Student: The target is a bacterial ribosomal protein eL8/eL30/eS12/Gadd45 domain-containing protein: MSSEKNRRTANLLSICIKAGKTVRGFDSAVEAVRDGTACCVLTASDSSEKTVKEVGFYCGKFGIRHFRTELSKFDIGRLCGKETGVVAVTDKGFADGFERIISDGSQ

The starting antibody Fv, numbered sequentially along each chain, is: VH: QVQLVQSGAEVKKPGASVKVSCKASGYTFLSYVINWMRQAPGQGLEWMGWILPEFNIKTYADKFQGRVTFTLDTSISTAYMELSRLRSDDTAVYYCARWAIDFGSSFDYWGQGTLVTVSS VL: DVVMTQSPLSLPVTLGQPASISCRSSQSVVLGNGEDELHWYLQKPGQSPQLLIYLASNRGSGVPDRFSGSGSGTDFTLKISRVEAEDVGVYYCMQGATTEDTFGQGTKLEIK

Modelled complex:
Amino acid sequence: MSSEKNRRTANLLSICIKAGKTVRGFDSAVEAVRDGTACCVLTASDSSEKTVKEVGFYCGKFGIRHFRTELSKFDIGRLCGKETGVVAVTDKGFADGFERIISDGSQ
Amino acid sequence: QVQLVQSGAEVKKPGASVKVSCKASGYTFLSYVINWMRQAPGQGLEWMGWILPEFNIKTYADKFQGRVTFTLDTSISTAYMELSRLRSDDTAVYYCARWAIDFGSSFDYWGQGTLVTVSS
Amino acid sequence: DVVMTQSPLSLPVTLGQPASISCRSSQSVVLGNGEDELHWYLQKPGQSPQLLIYLASNRGSGVPDRFSGSGSGTDFTLKISRVEAEDVGVYYCMQGATTEDTFGQGTKLEIK
């Protein structure tokens, strides 16, 4: 992800957190996927392979979008107040926004 | 230089609607949140909500939910605030302001204000 | 909602003397990385508000050094080291730590 995409992703996440439309942490995010409140899930660039695979599994099972970001746990922690590798987004507008940013030139 | 230029003063009757425009220049309009505030005569400031132009994402203060609508015309870098079912206590100066994300949730540039007078 | 309480509400000051304005929040105003989401604005007579201080202690662009902000948690202070005629107006604090931003009642600074 380019540094511009990374900046846009961080900015949108900051706004999303301010709006109260995030749930952080693996267990809470999976709960949001299972109960239908998650609109997408973001994973940090330094999340373990196990974490990314398990998030991808639950998202796939429940039809929820999963975006692998280039934001580190540290970057997300600066925005959320605690380091986390997993953030669920609970608003469709924000989820569509993340998709638009990340899918532009995505590998 | 960053500017936010608002539409002119309006006089409305109770029950009508008003739509205030906020035209931005000097920066990338899509990238910055636009906040709306109001200030009744002789009173303090009251936050009404915001819109993020790039994704058309909106948040309304609970007090105004159901009466206020934020819209955009991105081709002219303009945000709009429409307040419906006007009452006399909606008489106020309405402001738009830009949210400076890098400076916390502060508002670094404000429009000049639009006086809306609601009287029978 | 977070209630922001300013004191004093009216502040007559002799030209050239210091001034101090208090702002207290009903709860902690921390968001994100632990910084206090507390901001100060000045509304000069007949003008729009302008940003003075962001994140409790940082001066906005073009704001003179005589303005300073301090405090943390729930108690914050704006200080003017030497009041000038151009400092007349209403000072507002605002918290941005919750989904609904809230302002203090305002402090009207006047030259006596």
């Amino acid at each position: 992800m380019s540094s511009e995409k990374n900046r846009r992703t961080a900015n949108l996440l900051s706004i999303c957190i301010k709006a109260g439309k995030t749930v952080r942490g693996f267990d809470s995010a999976v709960e949001a996927v299972r109960d239908g409140t998650a609109c997408c899930v973001l994973t940090a660039s330094d999340s373990s392979e196990k974490t990314v695979k398990e998030v991808g599994f639950y998202c796939g099972k429940f039809g929820i979008r999963h975006f692998r970001t280039e934001l580190s746990k540290f970057d997300i922690g600066r925005l959320c107040g605690k380091e986390t590798g997993v953030v669920a987004v609970t608003d469709k507008g924000f989820a569509d926004g993340f998709e638009r940013i990340i899918s532009d030139g995505s590998q | 230089q960053v500017q936010l230029v608002q539409s002119g003063a309006e006089v409305k009757k109770p029950g009508a609607s008003v739509k205030v425009s906020c035209k931005a220049s000097g920066y990338t309009f899509l990238s910055y949140v636009i906040n709306w505030m109001r200030q009744a005569p002789g009173q303090g400031l009251e936050w009404m909500g915001w819109i993020l132009p790039e994704f058309n994402i909106k948040t309304y203060a609970d007090k105004f939910q159901g009466r206020v609508t934020f819209t955009l015309d991105t081709s002219i870098s303009t945000a709009y605030m429409e307040l419906s079912r006007l009452r006399s206590d909606d008489t106020a100066v309405y402001y738009c302001a830009r949210w400076a994300i890098d400076f916390g949730s502060s508002f670094d540039y404000w429009g000049q204000g639009t006086l809306v007078t609601v009287s029978s | 909602d977070v209630v922001m309480t300013q004191s004093p509400l009216s502040l007559p000051v002799t030209l050239g003397q210091p001034a101090s304005i208090s702002c207290r929040s009903s709860q902690s105003v921390v968001l994100g990385n632990g910084e206090d989401e507390l901001h100060w604005y000045l509304q000069k007579p007949g003008q729009s508000p302008q940003l003075l201080i962001y994140l409790a202690s940082n001066r906005g662009s073009g704001v003179p050094d005589r303005f300073s902000g301090s405090g943390s948690g729930t108690d914050f202070t704006l200080k003017i080291s030497r009041v000038e005629a151009e400092d007349v107006g209403v000072y507002y604090c605002m918290q941005g730590a919750t989904t609904e931003d809230t302002f203090g009642q305002g402090t009207k600074l006047e030259i006596k």

Tutor: All structures and mutation effects here are inferred from computational predictions, not measured.

Student: The first mutant has heavy Ser31 to Glu, Leu52 to Tyr and Trp99 to Met, plus light Gly32 to Ala. The serine has no steady contact, the leucine touches target Ile15, the tryptophan touches Ile15 and Lys18, and the glycine hydrogen-bonds to target Gly81, backbone to backbone. Does this improve binding?

Tutor: Yes, predicted binding improves, and this becomes the incumbent, the design we build on. Heavy Glu31 forms a salt bridge with target Arg7, despite nearby Glu4, and heavy Tyr52 covers target Leu12 as well as Ile15. These gains may outweigh the fainter contacts of heavy Met99 and light Ala32.

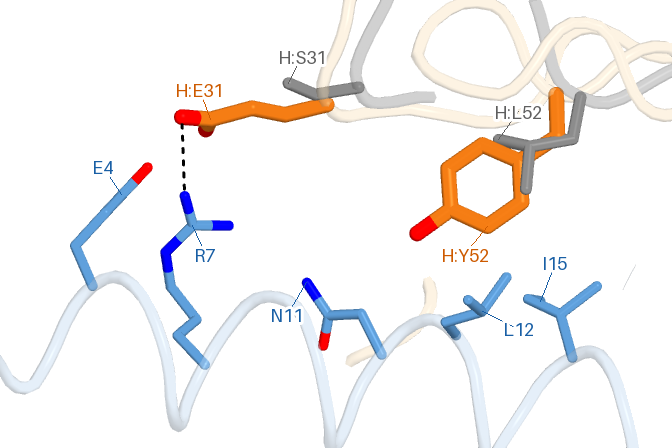
Heavy Leu52 to Tyr and Ser31 to Glu, with old side chains gray, new ones orange, and target residues including Arg7, Leu12 and Ile15 blue. Here and below, any dashes link polar atoms that lie close in one sampled model; the discussion ignores those that don't recur across predictions.

Student: Heavy Ser105 hydrogen-bonds to target Lys18, while light Ala32 and Asn33 graze the area around target Cys80. Would heavy Tyr52 to Asn and Ser105 to Asp, with light Ala32 to Gly and Asn33 to Arg, disrupt binding?

Tutor: Yes, modelled binding is badly disrupted. Heavy Asp105 bonds to target Ser14 instead, heavy Asn52 loses target Leu12, and light Arg33 lies against target Arg78. Lost hydrophobic contact and charge repulsion may both contribute.

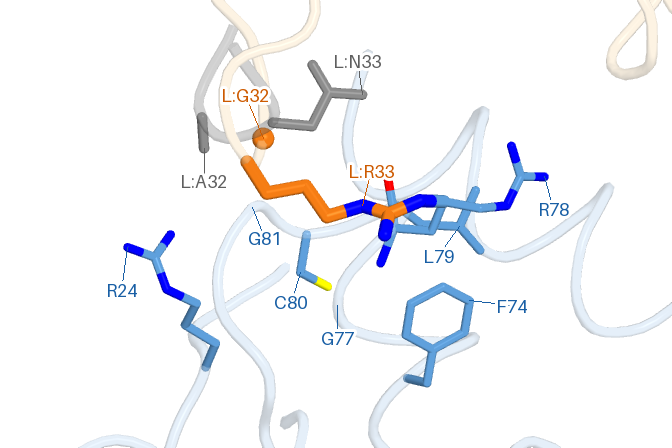
Light Asn33 to Arg and Ala32 to Gly, near target Phe74, Arg78 and Gly81.

Student: Heavy Glu54 pairs with target Arg8, and light Asp101 with target Lys18. Do heavy Glu54 to Ile and Ser105 to Trp, plus light Asp101 to Glu, make a better binder?

Tutor: Yes, they are predicted to, giving a new incumbent. Heavy Trp105 rests against target Ser14 and Lys18 and hydrogen-bonds to Ser14, plausibly filling space that serine cannot. Heavy Ile54 still touches target Arg8, whose salt bridge passes to heavy Glu31. Light Glu101 keeps the bridge to Lys18.

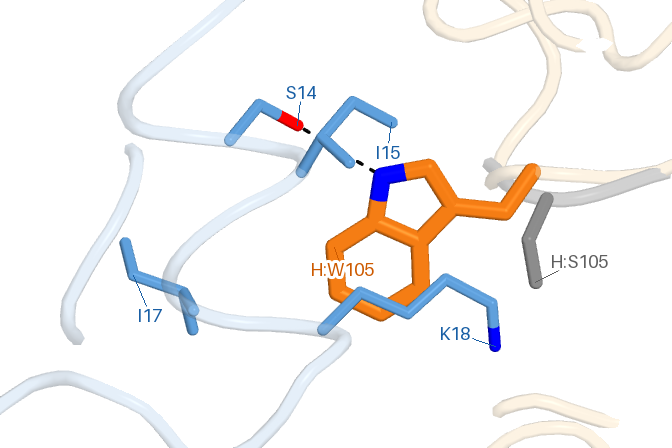
Heavy Ser105 to Trp, beside target Ser14 and Lys18.

Student: Heavy Glu31 now pairs with two target arginines, and heavy Trp50 touches target Ile15. Is binding tighter or looser after heavy Glu31 to Trp, Trp50 to Ile and Trp105 to Glu, with light Ala32 to Gln?

Tutor: Much looser, by prediction. No reliable bound arrangement emerges, so the new contacts are unknown. Giving up the salt bridges and two interface rings together is a plausible cause.

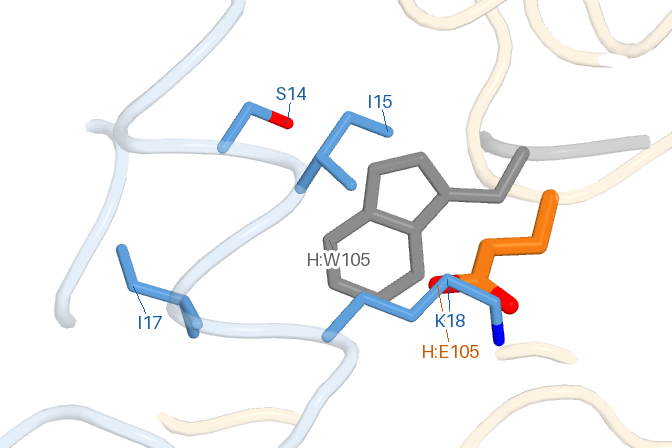
Heavy Trp105 to Glu, laid onto the incumbent's pose beside target Ser14 and Lys18.

Student: Heavy Met99 and Trp105 both lean on target Lys18, and heavy Ile54 on target Arg8. Do heavy Ile54 to Glu, Met99 to Asp and Trp105 to Gln, plus light Ala32 to Leu, improve binding?

Tutor: No, they make computed binding far worse. Heavy Glu54 and Asp99 form salt bridges with target Arg8 and Lys18 respectively, and light Leu32 touches target Cys80. But heavy Gln105 has no steady partner, and heavy Glu31 loses Arg8. New charge pairs apparently cannot replace the lost packing.

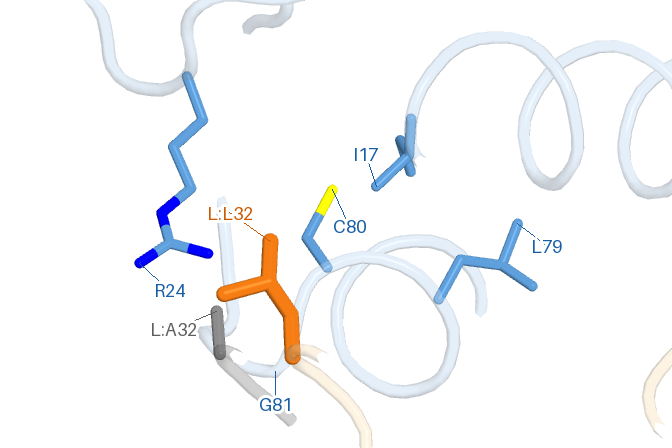
Light Ala32 to Leu, near target Arg24, Cys80 and Gly81.

Student: Consider reverting heavy Tyr52 to Leu, Met99 to Trp and Trp105 to Ser, and adding light Ala32 to Ser. The outgoing heavy residues cover target Leu12, Ser14, Ile15 and Lys18. Would that disrupt binding?

Tutor: Yes, severely, according to the prediction. Light Ser32 gains a hydrogen bond to the backbone of target Gly81, but heavy Leu52 trades target Leu12 for Phe94, and heavy Ser105 hardly reaches Lys18. This suggests that the incumbent's three heavy residues matter as a group.

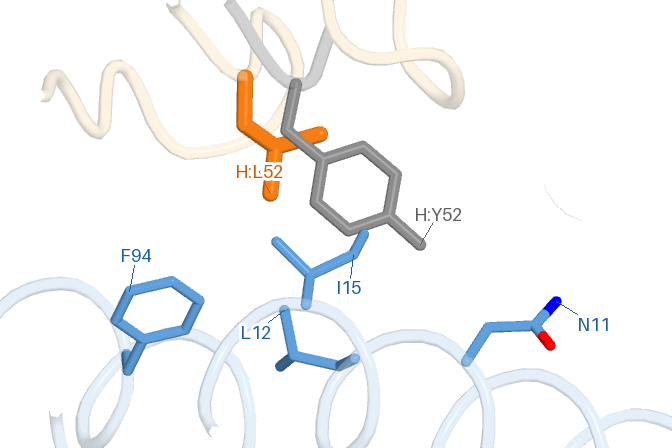
Heavy Tyr52 to Leu, near target Leu12, Ile15 and Phe94.

Student: Heavy Phe55 sits against target Leu12, Gly97 and Ile101, while the heavy chain's own Ile101 touches target Asn11 and Ile15. Do heavy Phe55 to Ile, Met99 to Glu and Ile101 to Asn, with light Ala32 to Leu, make a better binder?

Tutor: No, a far worse one is predicted. Heavy Glu99 pairs with target Lys18, but heavy Ile55 exchanges target Gly97 and Ile101 for Phe94, and heavy Asn101 loses target Ile15. Smaller or more polar side chains probably cover these nonpolar helix surfaces less well.

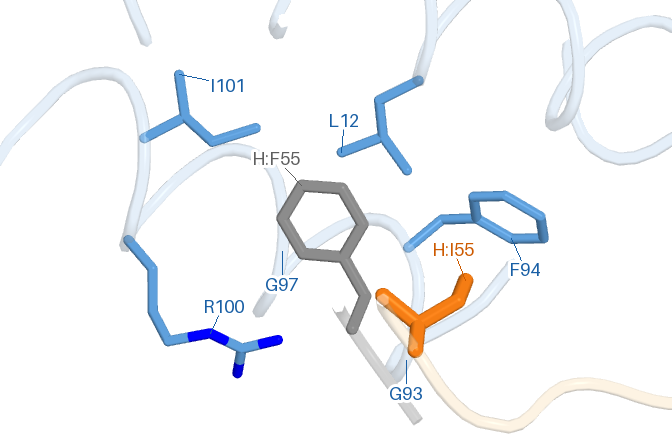
Heavy Phe55 to Ile, among target Leu12, Phe94, Gly97 and Ile101.

Student: Suppose only those two hydrophobic contacts change, through heavy Phe55 to Ile and Ile101 to Tyr. Tighter or looser?

Tutor: Far looser is the expectation, and the complex is too uncertain to read contacts from. Both mutants with heavy Ile55 fare poorly, but both also alter heavy Ile101, so the blame cannot be divided.

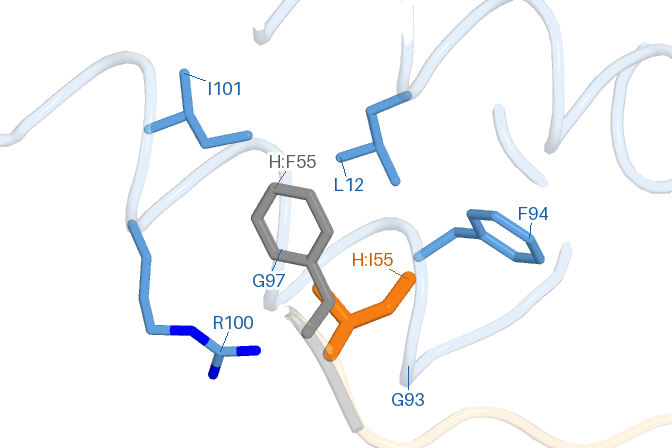
Heavy Phe55 to Ile, with target Leu12, Gly97 and Arg100.

Student: Heavy Tyr52 covers target Leu12 and Ile15, heavy Ile54 meets Arg8 and Arg100, and heavy Met99 meets Lys18. Do heavy Tyr52 to Ile, Ile54 to Gln and Met99 to Leu improve binding?

Tutor: No, predicted binding is much worse. The antibody cannot be placed with confidence, so contacts offer no explanation, though losing the broad tyrosine ring is one candidate.

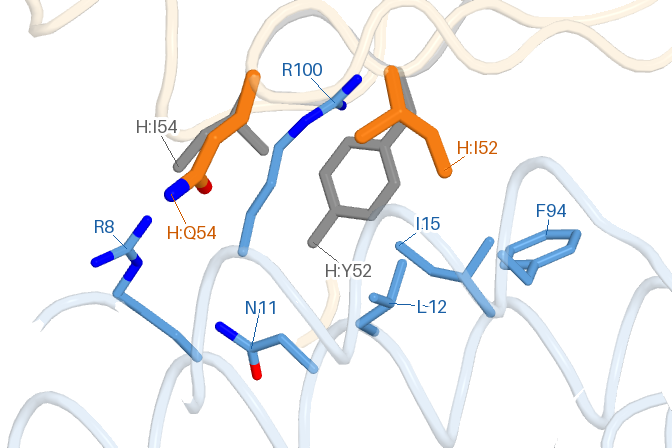
Heavy Tyr52 to Ile and Ile54 to Gln, with target Arg8, Leu12 and Ile15.

Student: Heavy Val33 and Trp50 both touch target Ile15. Would heavy Val33 to Leu, Trp50 to Tyr and Met99 to Trp disrupt binding?

Tutor: Yes, computed binding suffers greatly, although all three positions keep their partners. Elsewhere, heavy Trp105 loses its hydrogen bond to target Ser14, and light Asn33 its bond to target Arg78, while the light chain gains bonds to target Lys18. Repacking may displace neighbours, but the contacts do not clearly explain so large a drop.

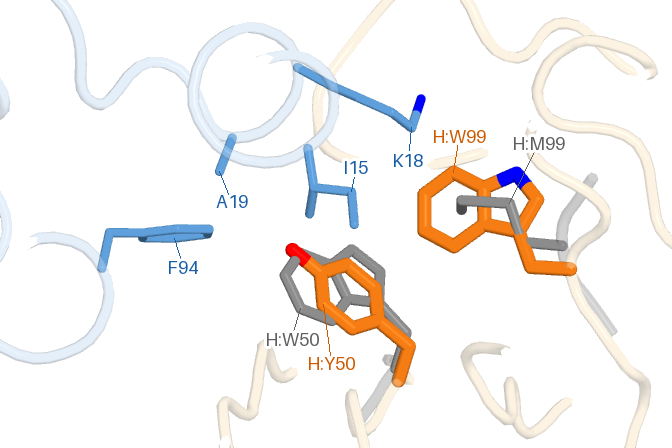
Heavy Trp50 to Tyr and Met99 to Trp, near target Ile15 and Lys18.

Student: The rings of heavy Tyr52 and Phe55 share target Leu12. Do heavy Tyr52 to Ile and Phe55 to Pro make a better binder?

Tutor: No, a much worse one in the prediction, with no trustworthy binding geometry. Removing both rings probably uncovers that hydrophobic patch, and proline may also distort the loop.

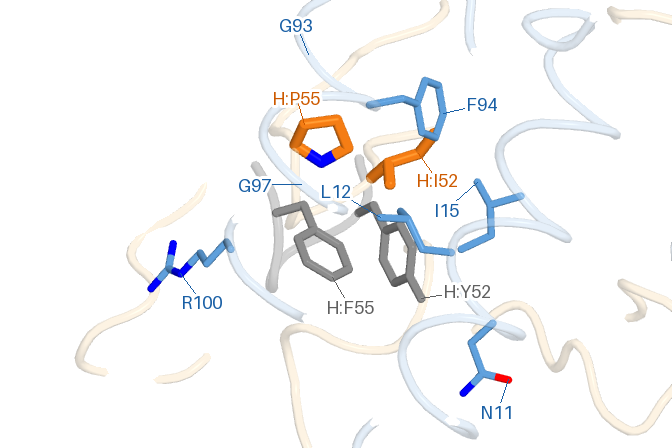
Heavy Phe55 to Pro and Tyr52 to Ile, with target Leu12, Ile15 and Gly97.

Student: Heavy Phe55 has largely nonpolar partners, and light Ala32 only brushes target Arg24, Cys80 and Gly81. Tighter or looser after heavy Phe55 to Glu and light Ala32 to Asn?

Tutor: Much looser, as modelled. Heavy Glu55 gains a salt bridge to target Arg100 but abandons target Leu12 and Ile101, while light Asn32 settles against target Arg24. Again, a charge pair seems a poor exchange for hydrophobic packing.

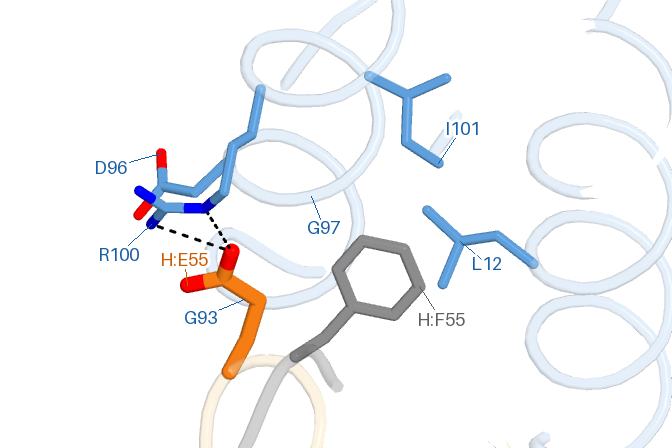
Heavy Phe55 to Glu, near target Leu12, Arg100 and Ile101.

Student: Target Lys18 is held by heavy Met99 and Trp105 and by the charge of light Glu101. Do heavy Met99 to Glu and Trp105 to Asp, plus light Glu101 to Trp, improve binding?

Tutor: No, binding is expected to be far worse, and no dependable complex appears. Lysine has a greasy stem and a charged tip, so swapping the nonpolar and acidic groups around it may mismatch both.

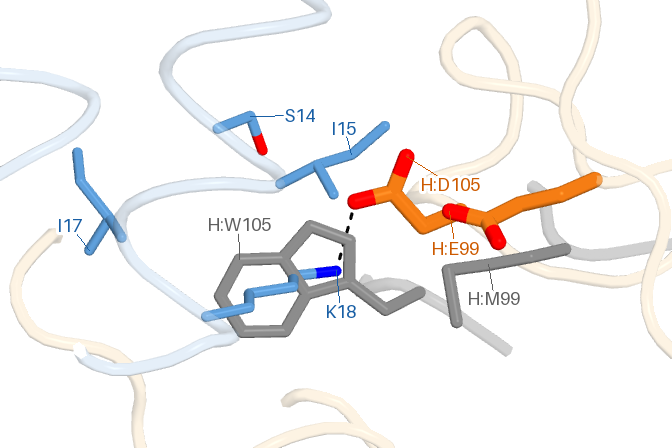
Heavy Trp105 to Asp and Met99 to Glu, with target Ser14 and Lys18.

Student: Heavy Tyr52 and Ile101 both contact target Ile15. Would heavy Tyr52 to Phe and Ile101 to Pro disrupt binding?

Tutor: Yes, predicted binding falls sharply. Heavy Phe52 retains target Leu12 and Ile15, whereas heavy Pro101 merely skims target Asn11, and heavy Val33 also loses Ile15. Proline looks the likelier cause, though the missing tyrosine hydroxyl could matter too.

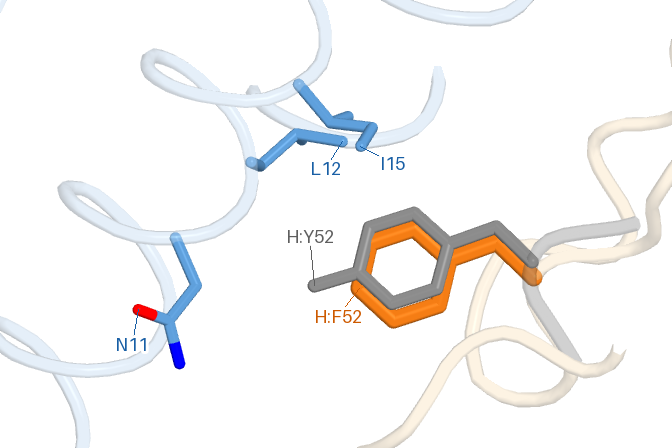
Heavy Tyr52 to Phe, beside target Asn11, Leu12 and Ile15.

Student: Heavy Ile101 and Trp105 line the target helix from Asn11 to Lys18, and light Thr99 touches target Ala19. Do heavy Ile101 to Pro and Trp105 to Arg, with light Thr99 to Trp, make a better binder?

Tutor: No, a far worse one by computation, with its placement unresolved. Proline may again weaken the packing, and arginine would bring positive charge close to target Lys18.

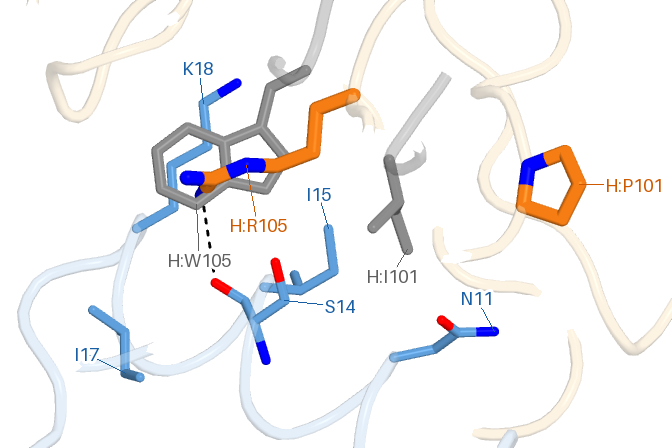
Heavy Trp105 to Arg and Ile101 to Pro, with target Asn11, Ile15 and Lys18.

Student: Heavy Glu31 pairs with target Arg7 and Arg8, while heavy Met99, light Glu101 and the backbone of light Gly96 engage target Lys18. Tighter or looser after heavy Glu31 to Tyr and Met99 to Trp, plus light Gly96 to Asp and Glu101 to Gln?

Tutor: Far looser, the prediction says, without a credible arrangement to inspect. Removing two acids that already face positive target residues is a reasonable suspect.

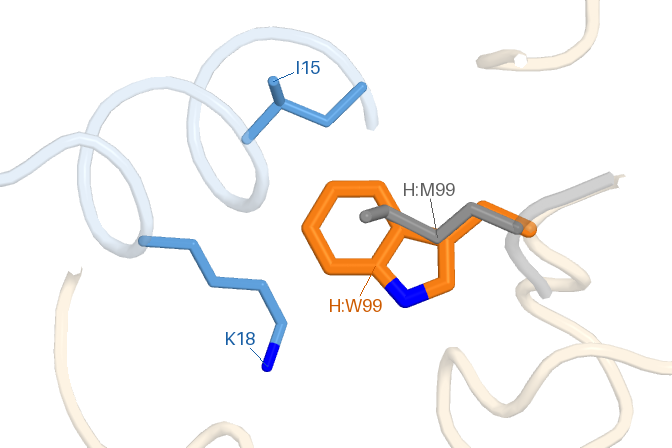
Heavy Met99 to Trp, with target Ile15 and Lys18.

Student: Heavy Ile57 rests on target Gly93 and Phe94, and light Glu101 pairs with target Lys18. Do heavy Ile57 to Leu and light Glu101 to Asp improve binding?

Tutor: Yes, modelled binding improves, and this mutant becomes the incumbent. Both positions keep their partners, and the backbone of light Thr98 gains a hydrogen bond to target Lys18. The shorter acid may seat that lysine better, but its effect cannot be separated from the leucine's.

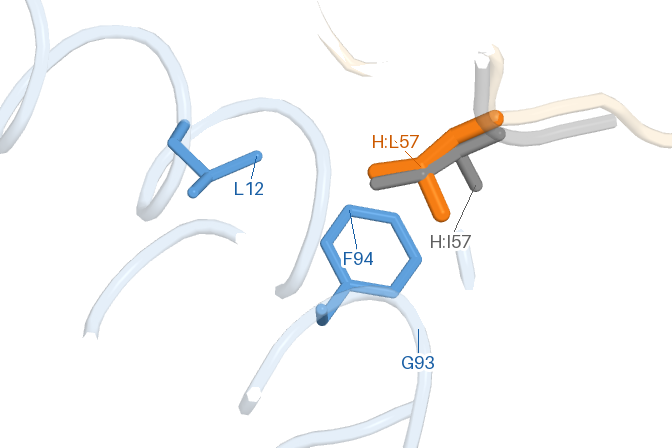
Heavy Ile57 to Leu, near target Leu12, Gly93 and Phe94.

Student: Which design is best overall?

Tutor: This incumbent, which is predicted to bind far better than the start, with a confidently modelled interface. It carries heavy Glu31, Tyr52, Ile54, Leu57, Met99 and Trp105, plus light Ala32, while light Asp101 is back as it began.

Its sequence is: VH: QVQLVQSGAEVKKPGASVKVSCKASGYTFLEYVINWMRQAPGQGLEWMGWIYPIFNLKTYADKFQGRVTFTLDTSISTAYMELSRLRSDDTAVYYCARMAIDFGWSFDYWGQGTLVTVSS VL: DVVMTQSPLSLPVTLGQPASISCRSSQSVVLANGEDELHWYLQKPGQSPQLLIYLASNRGSGVPDRFSGSGSGTDFTLKISRVEAEDVGVYYCMQGATTEDTFGQGTKLEIK

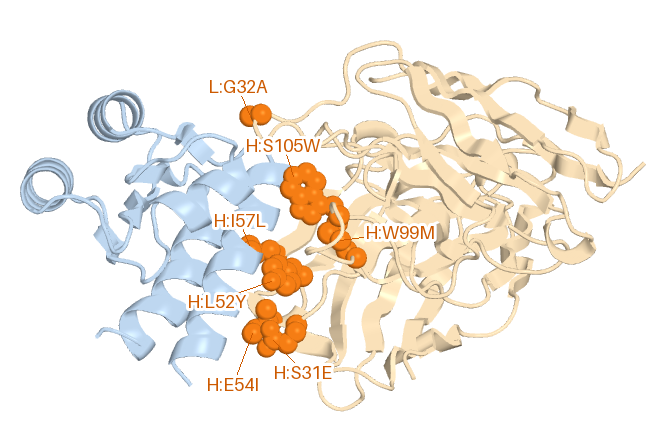
The whole final complex, with the target pale blue, the binder pale orange and side chains that differ from the start as orange spheres.

Student: So what does this target want from a binder?

Tutor: The predictions favor hydrophobic cover for its helices. That means aromatic heavy Tyr52 and Phe55 over target Leu12, heavy Val33, Trp50 and Ile101 around target Ile15, and an aliphatic residue such as heavy Leu57 against target Gly93 and Phe94.

They also favor enclosing target Lys18, with heavy Met99 and Trp105 for packing, light Asp101 for charge, and the backbones of light Gly96 and Thr98 for hydrogen bonds. An acid at heavy position 31 suits target Arg7 and Arg8, with heavy Ile54 alongside.

They disfavor losing the rings at heavy positions 52, 55 and 105, putting proline at heavy 55 or 101, and trading packing for acids at heavy 55 or 99, even when a salt bridge forms. Since every mutant combines mutations, these preferences are firmer for groups of residues than for any one alone.